Computed trials of a nanobody on the very short patch repair endonuclease

The most distinctive feature of this site is a phenylalanine on a target helix, an exposed aromatic ring with an arginine and a glutamate close to it in sequence. The target is the very short patch repair endonuclease, a bacterial enzyme that acts on T:G mismatches in DNA, and the binder is a nanobody. Structures and outcomes alike are computed here, not measured, so every statement about binding is a prediction.

Target sequence: MIDTLSPEQRSERMARIRGRDTKPELSIRKALHARGFRYRLHDKRLPGKPDLVFPSRRKIVFVHGCFWHMHGDACALARMPKSNLDFWRAKLEGNRTRDAMKLEQLGAMGWKVLVVWECELRDMESVLTRLMTFLNEDAGEMK
Starting nanobody sequence: QVQLVESGGGLVQPGRSLRLSCAASGYTFSILSLAWYRQAPGKQRELVASILASGSTGYADSVKGRFTISRDNGKNTVYLQMNSLKPEDTAVYYCNVYGTPYWGQGTQVTVSS

Structure prediction before any mutation:
Amino acid sequence: MIDTLSPEQRSERMARIRGRDTKPELSIRKALHARGFRYRLHDKRLPGKPDLVFPSRRKIVFVHGCFWHMHGDACALARMPKSNLDFWRAKLEGNRTRDAMKLEQLGAMGWKVLVVWECELRDMESVLTRLMTFLNEDAGEMK
Amino acid sequence: QVQLVESGGGLVQPGRSLRLSCAASGYTFSILSLAWYRQAPGKQRELVASILASGSTGYADSVKGRFTISRDNGKNTVYLQMNSLKPEDTAVYYCNVYGTPYWGQGTQVTVSS
Repeated sequence: MIDTLSPEQRSERMARIRGRDTKPELSIRKALHARGFRYRLHDKRLPGKPDLVFPSRRKIVFVHGCFWHMHGDACALARMPKSNLDFWRAKLEGNRTRDAMKLEQLGAMGWKVLVVWECELRDMESVLTRLMTFLNEDAGEMK
Repeated sequence: QVQLVESGGGLVQPGRSLRLSCAASGYTFSILSLAWYRQAPGKQRELVASILASGSTGYADSVKGRFTISRDNGKNTVYLQMNSLKPEDTAVYYCNVYGTPYWGQGTQVTVSS
């Protein structure tokens, strides 16, 4: 068998191309569902088609792939390709601009938004604790 | 709605230090990942340093070894300690909820002899 991609690896490649249902996103969804949280997925009526929407809580969670959303120069998962740098920089900067616009729109609509980055999932327990704190937090005072 | 307020900027001579602060409100601070960006006149905004909710940090190559990002969850504040300042560090410094469009108003840092 010469194909270097398993069915799971092939599915993940397609999800990265689509910008949704990526492996990091699915991992979080499974863990939250196992803990009794229920949510809407990729709600088309909202700016940015947020990954997870909790309507009764008025909260949104985005799970950002570090490369596609340009997490930063210090993030290994966000390193720029070695070739065609001008093309990739322009493409990814366009994504970042659209991300910023959609998040501003959501904030103006009264949604609370939390972003979880792909590289943070190395410590899933920490991420889940943050998500549960966010989802159970009343709007308002910070500590 | 998260609110971010930066302070600590100013005019300093090359080789000196400044510490920037960013006070955050509107969310539980400990769940936020935070970053400092800077923008010089006529240049694009660039990431300087980040600190994740986990405590993990990252730095732009141009500031490694000179700048340190830290956070105090008890004071809802993220800091940027800037040592060995150079004229090239002159910019407006912005606090940001990392990866989001939630920004402070910025604080000016000018490094000039």

Numbers count straight along each chain shown, not by an antibody scheme. The phenylalanine is target F134, and its charged neighbors are R130 and E137. In the starting model, binder Y27 and I31, both in CDR1, rest against F134. Y27 also hydrogen-bonds to the backbone of target V113, and T28 bonds to E137. Binder S33 bonds to target E120. From CDR2, L52 lies against E120 and A53 against R130. From CDR3, Y98 meets target H71, while T100 and P101 cover a nonpolar patch around L103. Each trial below changes the reference, meaning the best design so far, which at first is the starting nanobody.

Trial 1 is the substitution S50E, in CDR2. It scores below the reference, which stays as it was. Binder S50 has no lasting contact with the target, so no lost interaction accounts for the drop. With E50 the model does not settle on a reliable placement of the binder, so there are no new contacts to read either. A longer, charged side chain may simply be harder to accommodate here than a small serine, but that is only an inference.

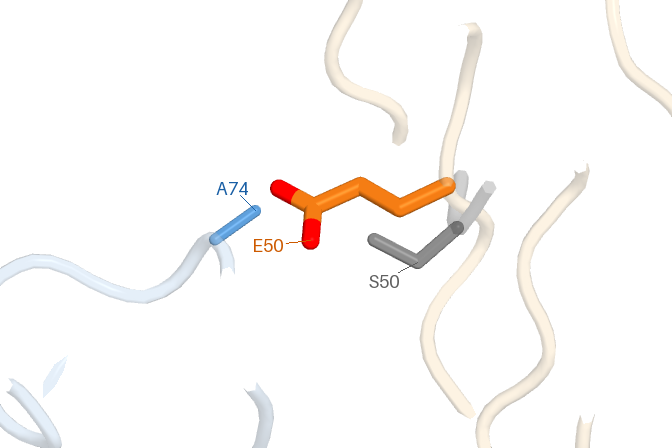
Close-up of S50E, with the old side chain in gray, the new one in orange and target residue A74 in blue. Each close-up shows one of several predicted models, with close polar atoms joined by dashes; the text goes by what most predictions agree on, which may be fewer bonds.

Trial 2 is the substitution G26P, where CDR1 begins. It is disfavored by the calculation, and the reference is kept. Binder G26 only grazes target K112 and M142, so little direct contact is at stake. The variant has no dependable predicted pose. Proline is bulkier and more rigid than glycine, which may disturb the start of a loop whose next residues, Y27 and T28, do touch the target.

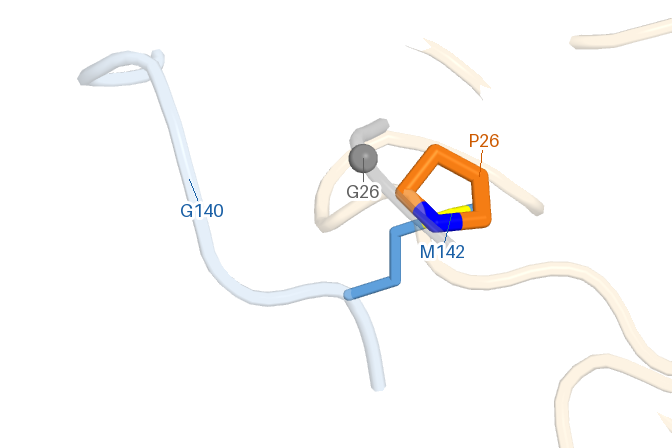
Close-up of G26P, the variant laid onto the earlier design's pose, with target residues G140 and M142.

Trial 3 is the substitution Y27F, in CDR1. Predicted binding is essentially unchanged, and the reference keeps its tyrosine. The edit removes one hydroxyl, and with it goes the hydrogen bond to the backbone of target V113. F27 still lies against K112 and F134. The binder also shifts: Y98 now reaches target W117, P101 leaves A100, and binder D61 comes near target D73, two negative charges together. The gains and losses may roughly cancel, with the ring preserving much of what the tyrosine does.

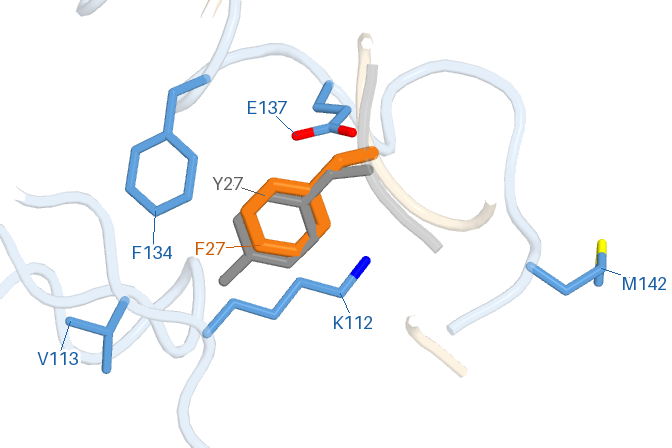
Close-up of Y27F, with target residues K112, V113, F134, E137 and M142.

Trial 4 is the substitution F29Y, also in CDR1. It is predicted to destabilize the complex, and the reference does not change. Binder F29 touches target M142 and K143 only lightly. The edit adds a single hydroxyl, yet the model no longer places the binder with confidence. The added polar group may suit this spot less well than the plain ring, though the few contacts here cannot confirm it.

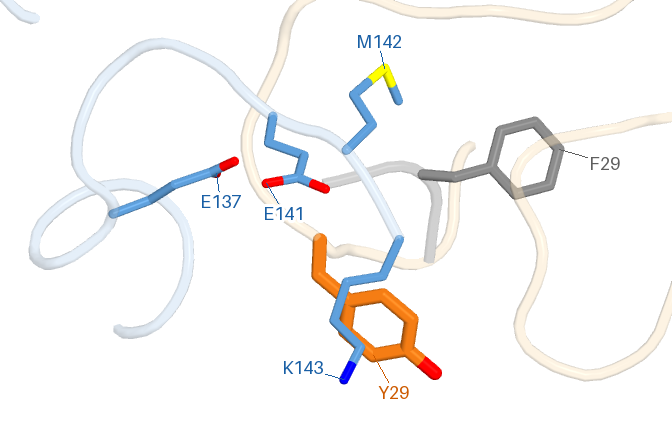
Close-up of F29Y, the variant laid onto the earlier design's pose, with target residues E137, E141, M142 and K143.

Trial 5 is the substitution Y102W, near the end of CDR3. It scores above the reference and becomes the new one, so W102 is carried forward. The contacts do not explain the gain. Binder Y102 brushes target L103, G107 and V113, whereas W102 brushes only V113. Elsewhere, the bond from the backbone of binder T28 to target E137 disappears. Tryptophan offers a larger aromatic surface beside a mostly nonpolar patch, which is a possible reason but not one the modelled contacts demonstrate.

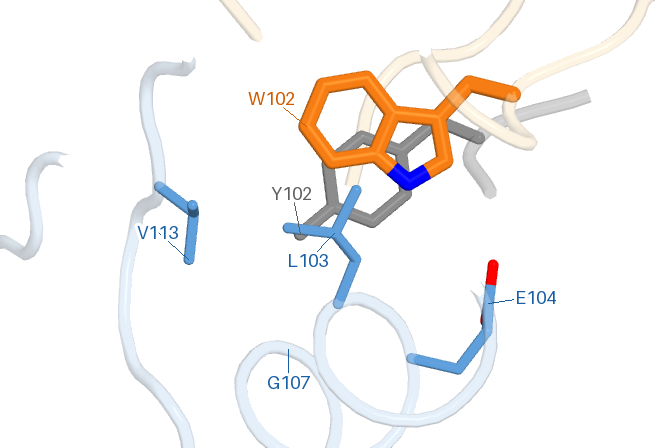
Close-up of Y102W, with target residues L103, E104, G107 and V113.

Trial 6 is the substitution S33D, at the end of CDR1. The calculation finds no real difference, so the reference keeps S33. The serine hydrogen-bonds to target E120. D33 instead forms a salt bridge with target R130, but its negative charge also sits close to that of E120. Attraction to one neighbor and repulsion from the other plausibly offset each other.

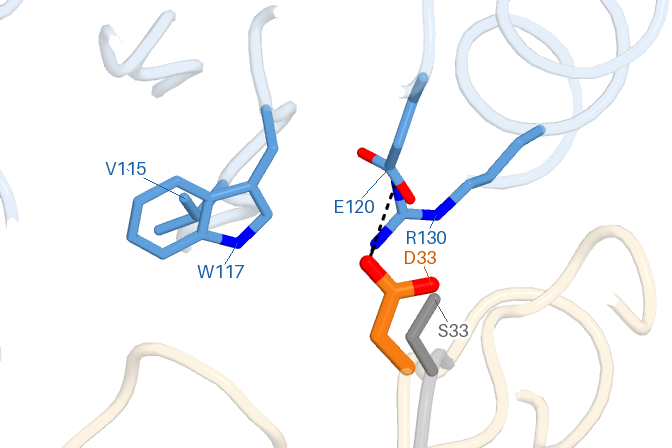
Close-up of S33D, with target residues V115, W117, E120 and R130.

Trial 7 is the substitution S33N, at the same position. It is favored by the calculation and is adopted, so the reference now carries W102 and N33. N33 keeps the hydrogen bond to target E120 that serine makes. Binder T100 loses its contact with target L103, so the gain does not come from a longer list of contacts. Asparagine is polar like aspartate but has no charge, so it can bond to the acidic E120 without repelling it, which may be why it suits this place.

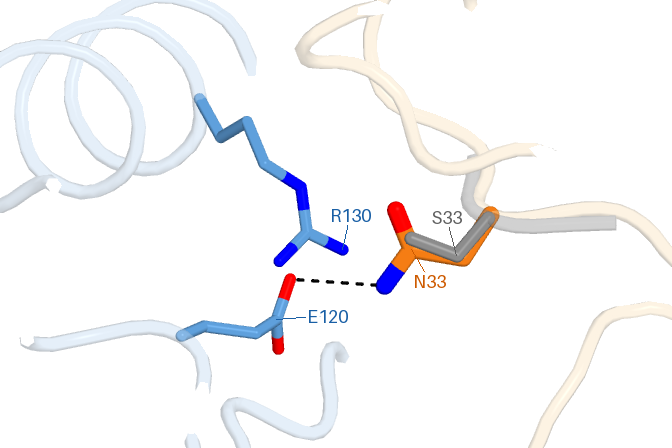
Close-up of S33N, with target residues E120 and R130.

Trial 8 is the substitution N33W, again at position 33. Predicted binding is greatly reduced, and the reference retains N33. The asparagine's bond to target E120 is the contact at stake. With W33, no trustworthy pose emerges, so what replaces that bond cannot be said. The likely problem is size: a large, mostly nonpolar side chain stands where a compact polar one meets a carboxylate.

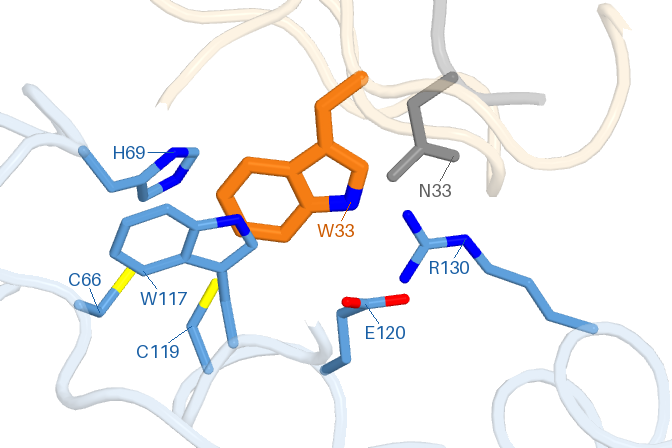
Close-up of N33W, with target residues C66, H69, W117, C119, E120 and R130.

Trial 9 is the substitution G99T, in the middle of CDR3. It scores below the reference, which is left unaltered. Binder G99 just grazes target W117. T99 touches both H71 and W117 and adds a hydrogen bond to W117, so by contacts alone the variant looks richer. They do not explain the result. One possibility is that a side chain at this position costs the loop more than the new contacts return.

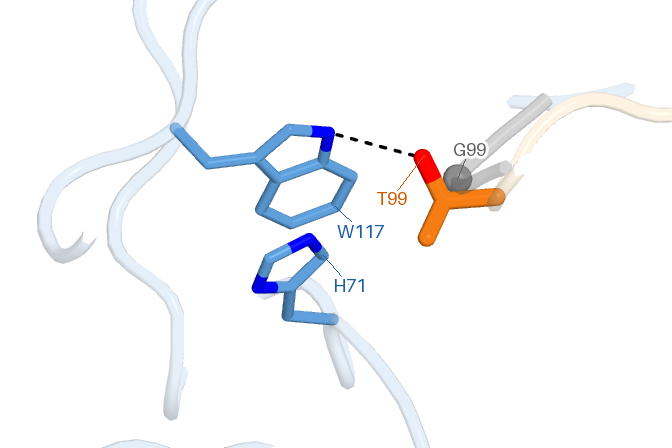
Close-up of G99T, with target residues H71 and W117.

Trial 10 is the substitution Y98Q, also in CDR3. It is predicted to stabilize the complex, and the reference now carries W102, N33 and Q98. In the previous reference, Y98 lies against target H71. Q98 hydrogen-bonds both to the backbone of H71 and to its side chain, and it rests against W117. The binder shifts as well, bringing L47 against target G72, T100 back to L103 and P101 onto E104. Glutamine's polar amide seems well matched to the polar groups of H71, although the shift may contribute just as much.

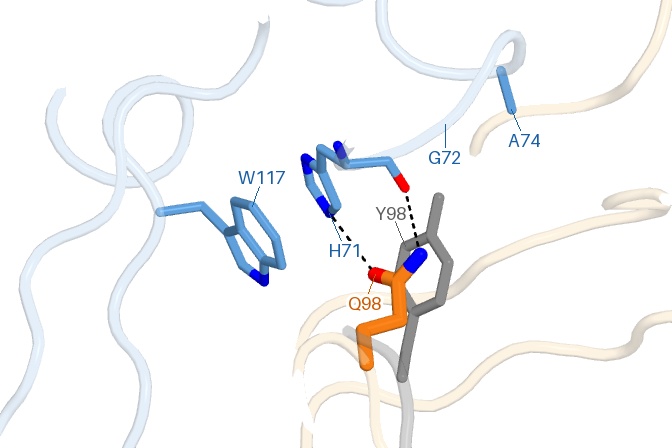
Close-up of Y98Q, with target residues H71, G72, A74 and W117.

Trial 11 is the substitution G58K, in CDR2. It is disfavored by the calculation, and the reference keeps its glycine. Binder G58 makes only slight contact with target A74. K58 lies more fully against A74, but its positive charge comes near that of target R122. Three contacts vanish elsewhere: T28 with T133, L47 with G72, and the bond from Q98 to the backbone of H71. Repulsion between the two positive charges is a plausible part of the cost.

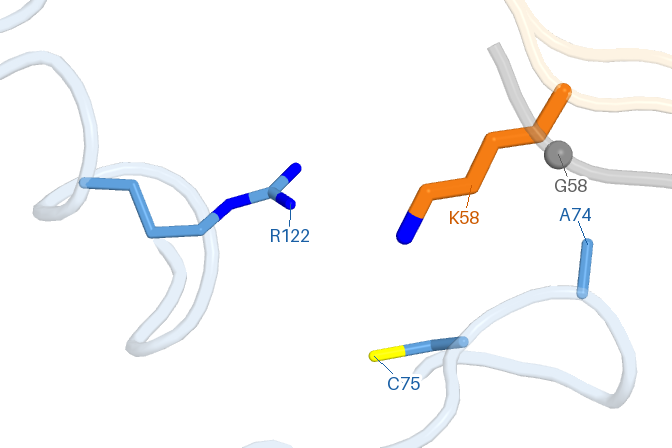
Close-up of G58K, with target residues A74, C75 and R122.

Trial 12 is the substitution Y27F, the edit of trial 3 now made in a reference with W102, N33 and Q98. This time it is predicted to destabilize the complex by a large margin, and Y27 stays. The tyrosine touches target K112, V113 and F134 and bonds to the backbone of V113. F27 keeps only F134, and Q98 loses its bond to the backbone of H71. The earlier phenylalanine held on to K112 and came with other gains. Here the missing hydroxyl appears to go uncompensated, so its predicted worth seems to depend on the rest of the interface.

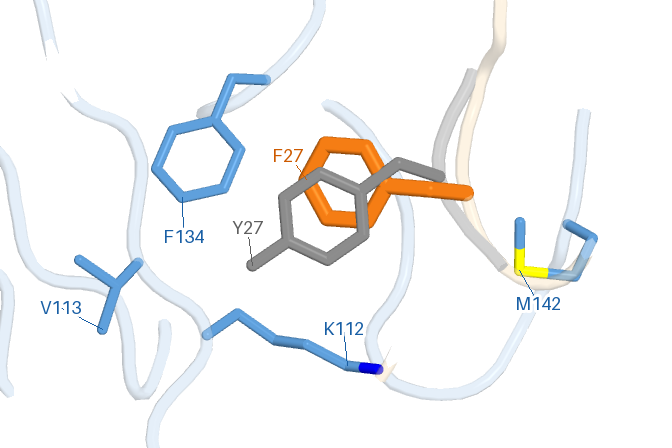
Close-up of Y27F in the later reference, with target residues K112, V113, F134 and M142.

Trial 13 is the substitution G99D, at the CDR3 glycine. It scores far below the reference, which remains in place. Binder G99 makes light contact with target L103, V115 and W117. D99 hydrogen-bonds to H71 and lies against both H71 and W117, a local gain. Farther away, Y27 leaves F134, T28 leaves T133 and L47 leaves G72. As with threonine, a new side chain finds partners while the design as a whole scores lower, which suggests that adding bulk at this position upsets the fit elsewhere.

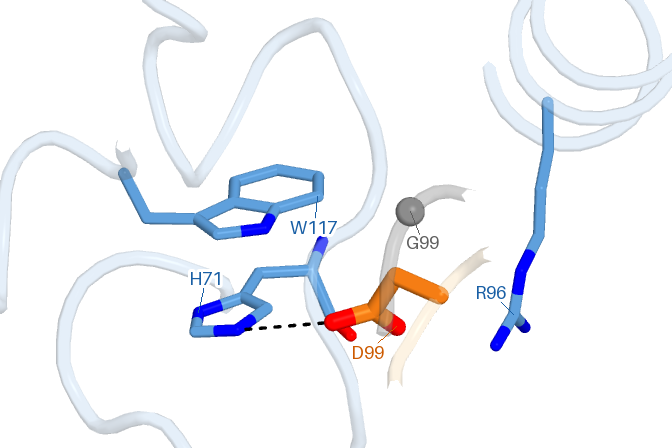
Close-up of G99D, with target residues H71, R96 and W117.

Trial 14 is the substitution I31R, in CDR1. Predicted binding falls sharply, and I31 is kept. The isoleucine lies against target L114, R130, T133 and F134, and its backbone hydrogen-bonds to R130. With R31, the model finds no pose it can support. A positive charge is a poor match for a partly nonpolar surface that already has an arginine beside it, which probably accounts for much of the loss.

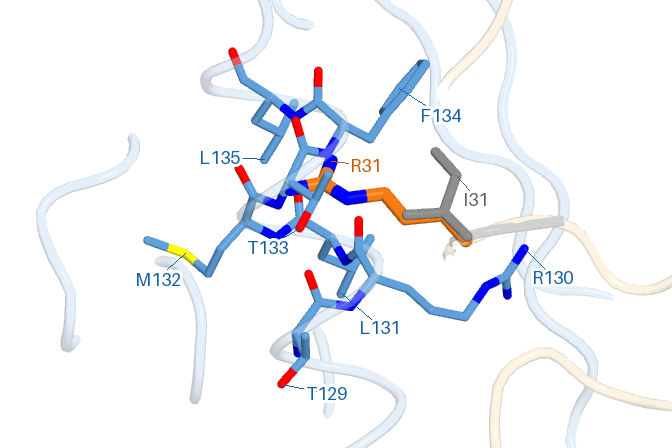
Close-up of I31R, the variant laid onto the earlier design's pose, with target residues T129, R130, L131, M132, T133, F134 and L135.

Trial 15 is the substitution Y59N, in CDR2. It leaves predicted binding about where it was, and the reference keeps Y59. Tyrosine and asparagine alike make only marginal contact with target A74. A large aromatic ring can thus be exchanged for a small polar group with little effect, which fits a position at the margin of the interface.

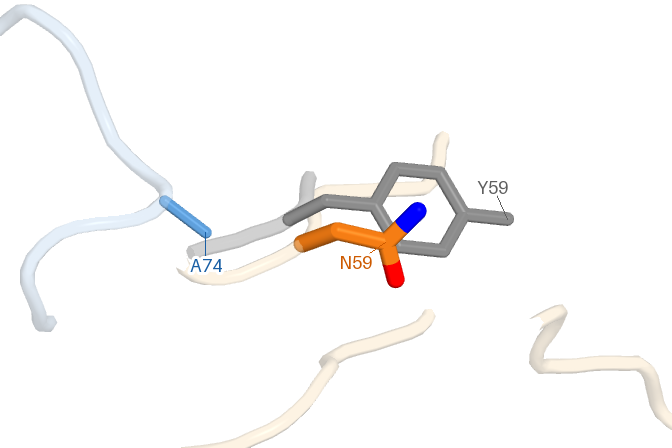
Close-up of Y59N, with target residue A74.

The overall best design is therefore the starting nanobody with S33N/Y98Q/Y102W. It scores far above the start, and its predicted interface is a confident one.

Final nanobody sequence: QVQLVESGGGLVQPGRSLRLSCAASGYTFSILNLAWYRQAPGKQRELVASILASGSTGYADSVKGRFTISRDNGKNTVYLQMNSLKPEDTAVYYCNVQGTPWWGQGTQVTVSS

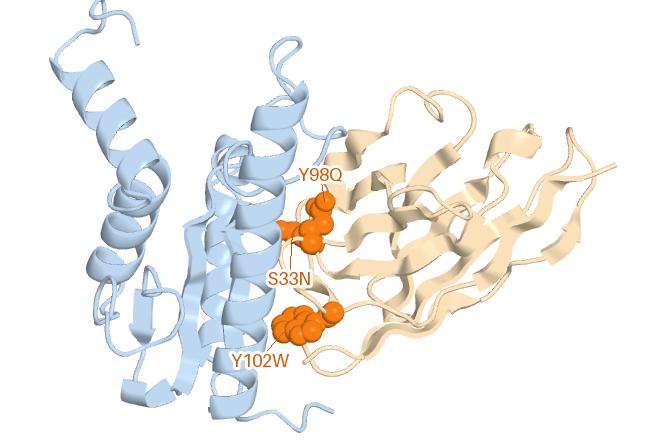
The whole final complex, with the target in pale blue, the binder in pale orange and the side chains that differ from the start as orange spheres.

What this target wants, as far as the predictions go, is a nonpolar and aromatic CDR1 surface against F134, with polar groups placed at its edges. At position 31 they favor isoleucine over arginine, beside F134 and R130. At position 27 they favor tyrosine, whose ring meets F134 and whose hydroxyl bonds to the backbone of V113. That preference is strong in the later reference but absent in the first one.

Facing E120, position 33 is best served by a compact, neutral, polar side chain. Asparagine scores above serine, aspartate gains nothing over serine, and tryptophan is strongly disfavored. Near H71, glutamine at position 98 is favored over tyrosine, though the binder's shift clouds the cause. Tryptophan at position 102 is favored over tyrosine for reasons the contacts leave open.

Other contacts in the final model were never tested by substitution: T28 with T133 and E137, L47 with G72 and A74, L52 with E120, A53 with R130, a salt bridge between binder D61 and target R79, and T100 and P101 over the patch around L103. They are reasonable to keep, but their individual worth is unknown.

The predictions advise against filling glycine 99, even when the new side chain finds partners, and against lysine at position 58, near R122. They also disfavor proline at 26, tyrosine at 29 and glutamate at 50, with less clear reasons. Position 59 appears tolerant. The broader lesson is that an added contact is not automatically a gain: the predictions favor side chains that match the charge and size of their surroundings while leaving the rest of the interface in place.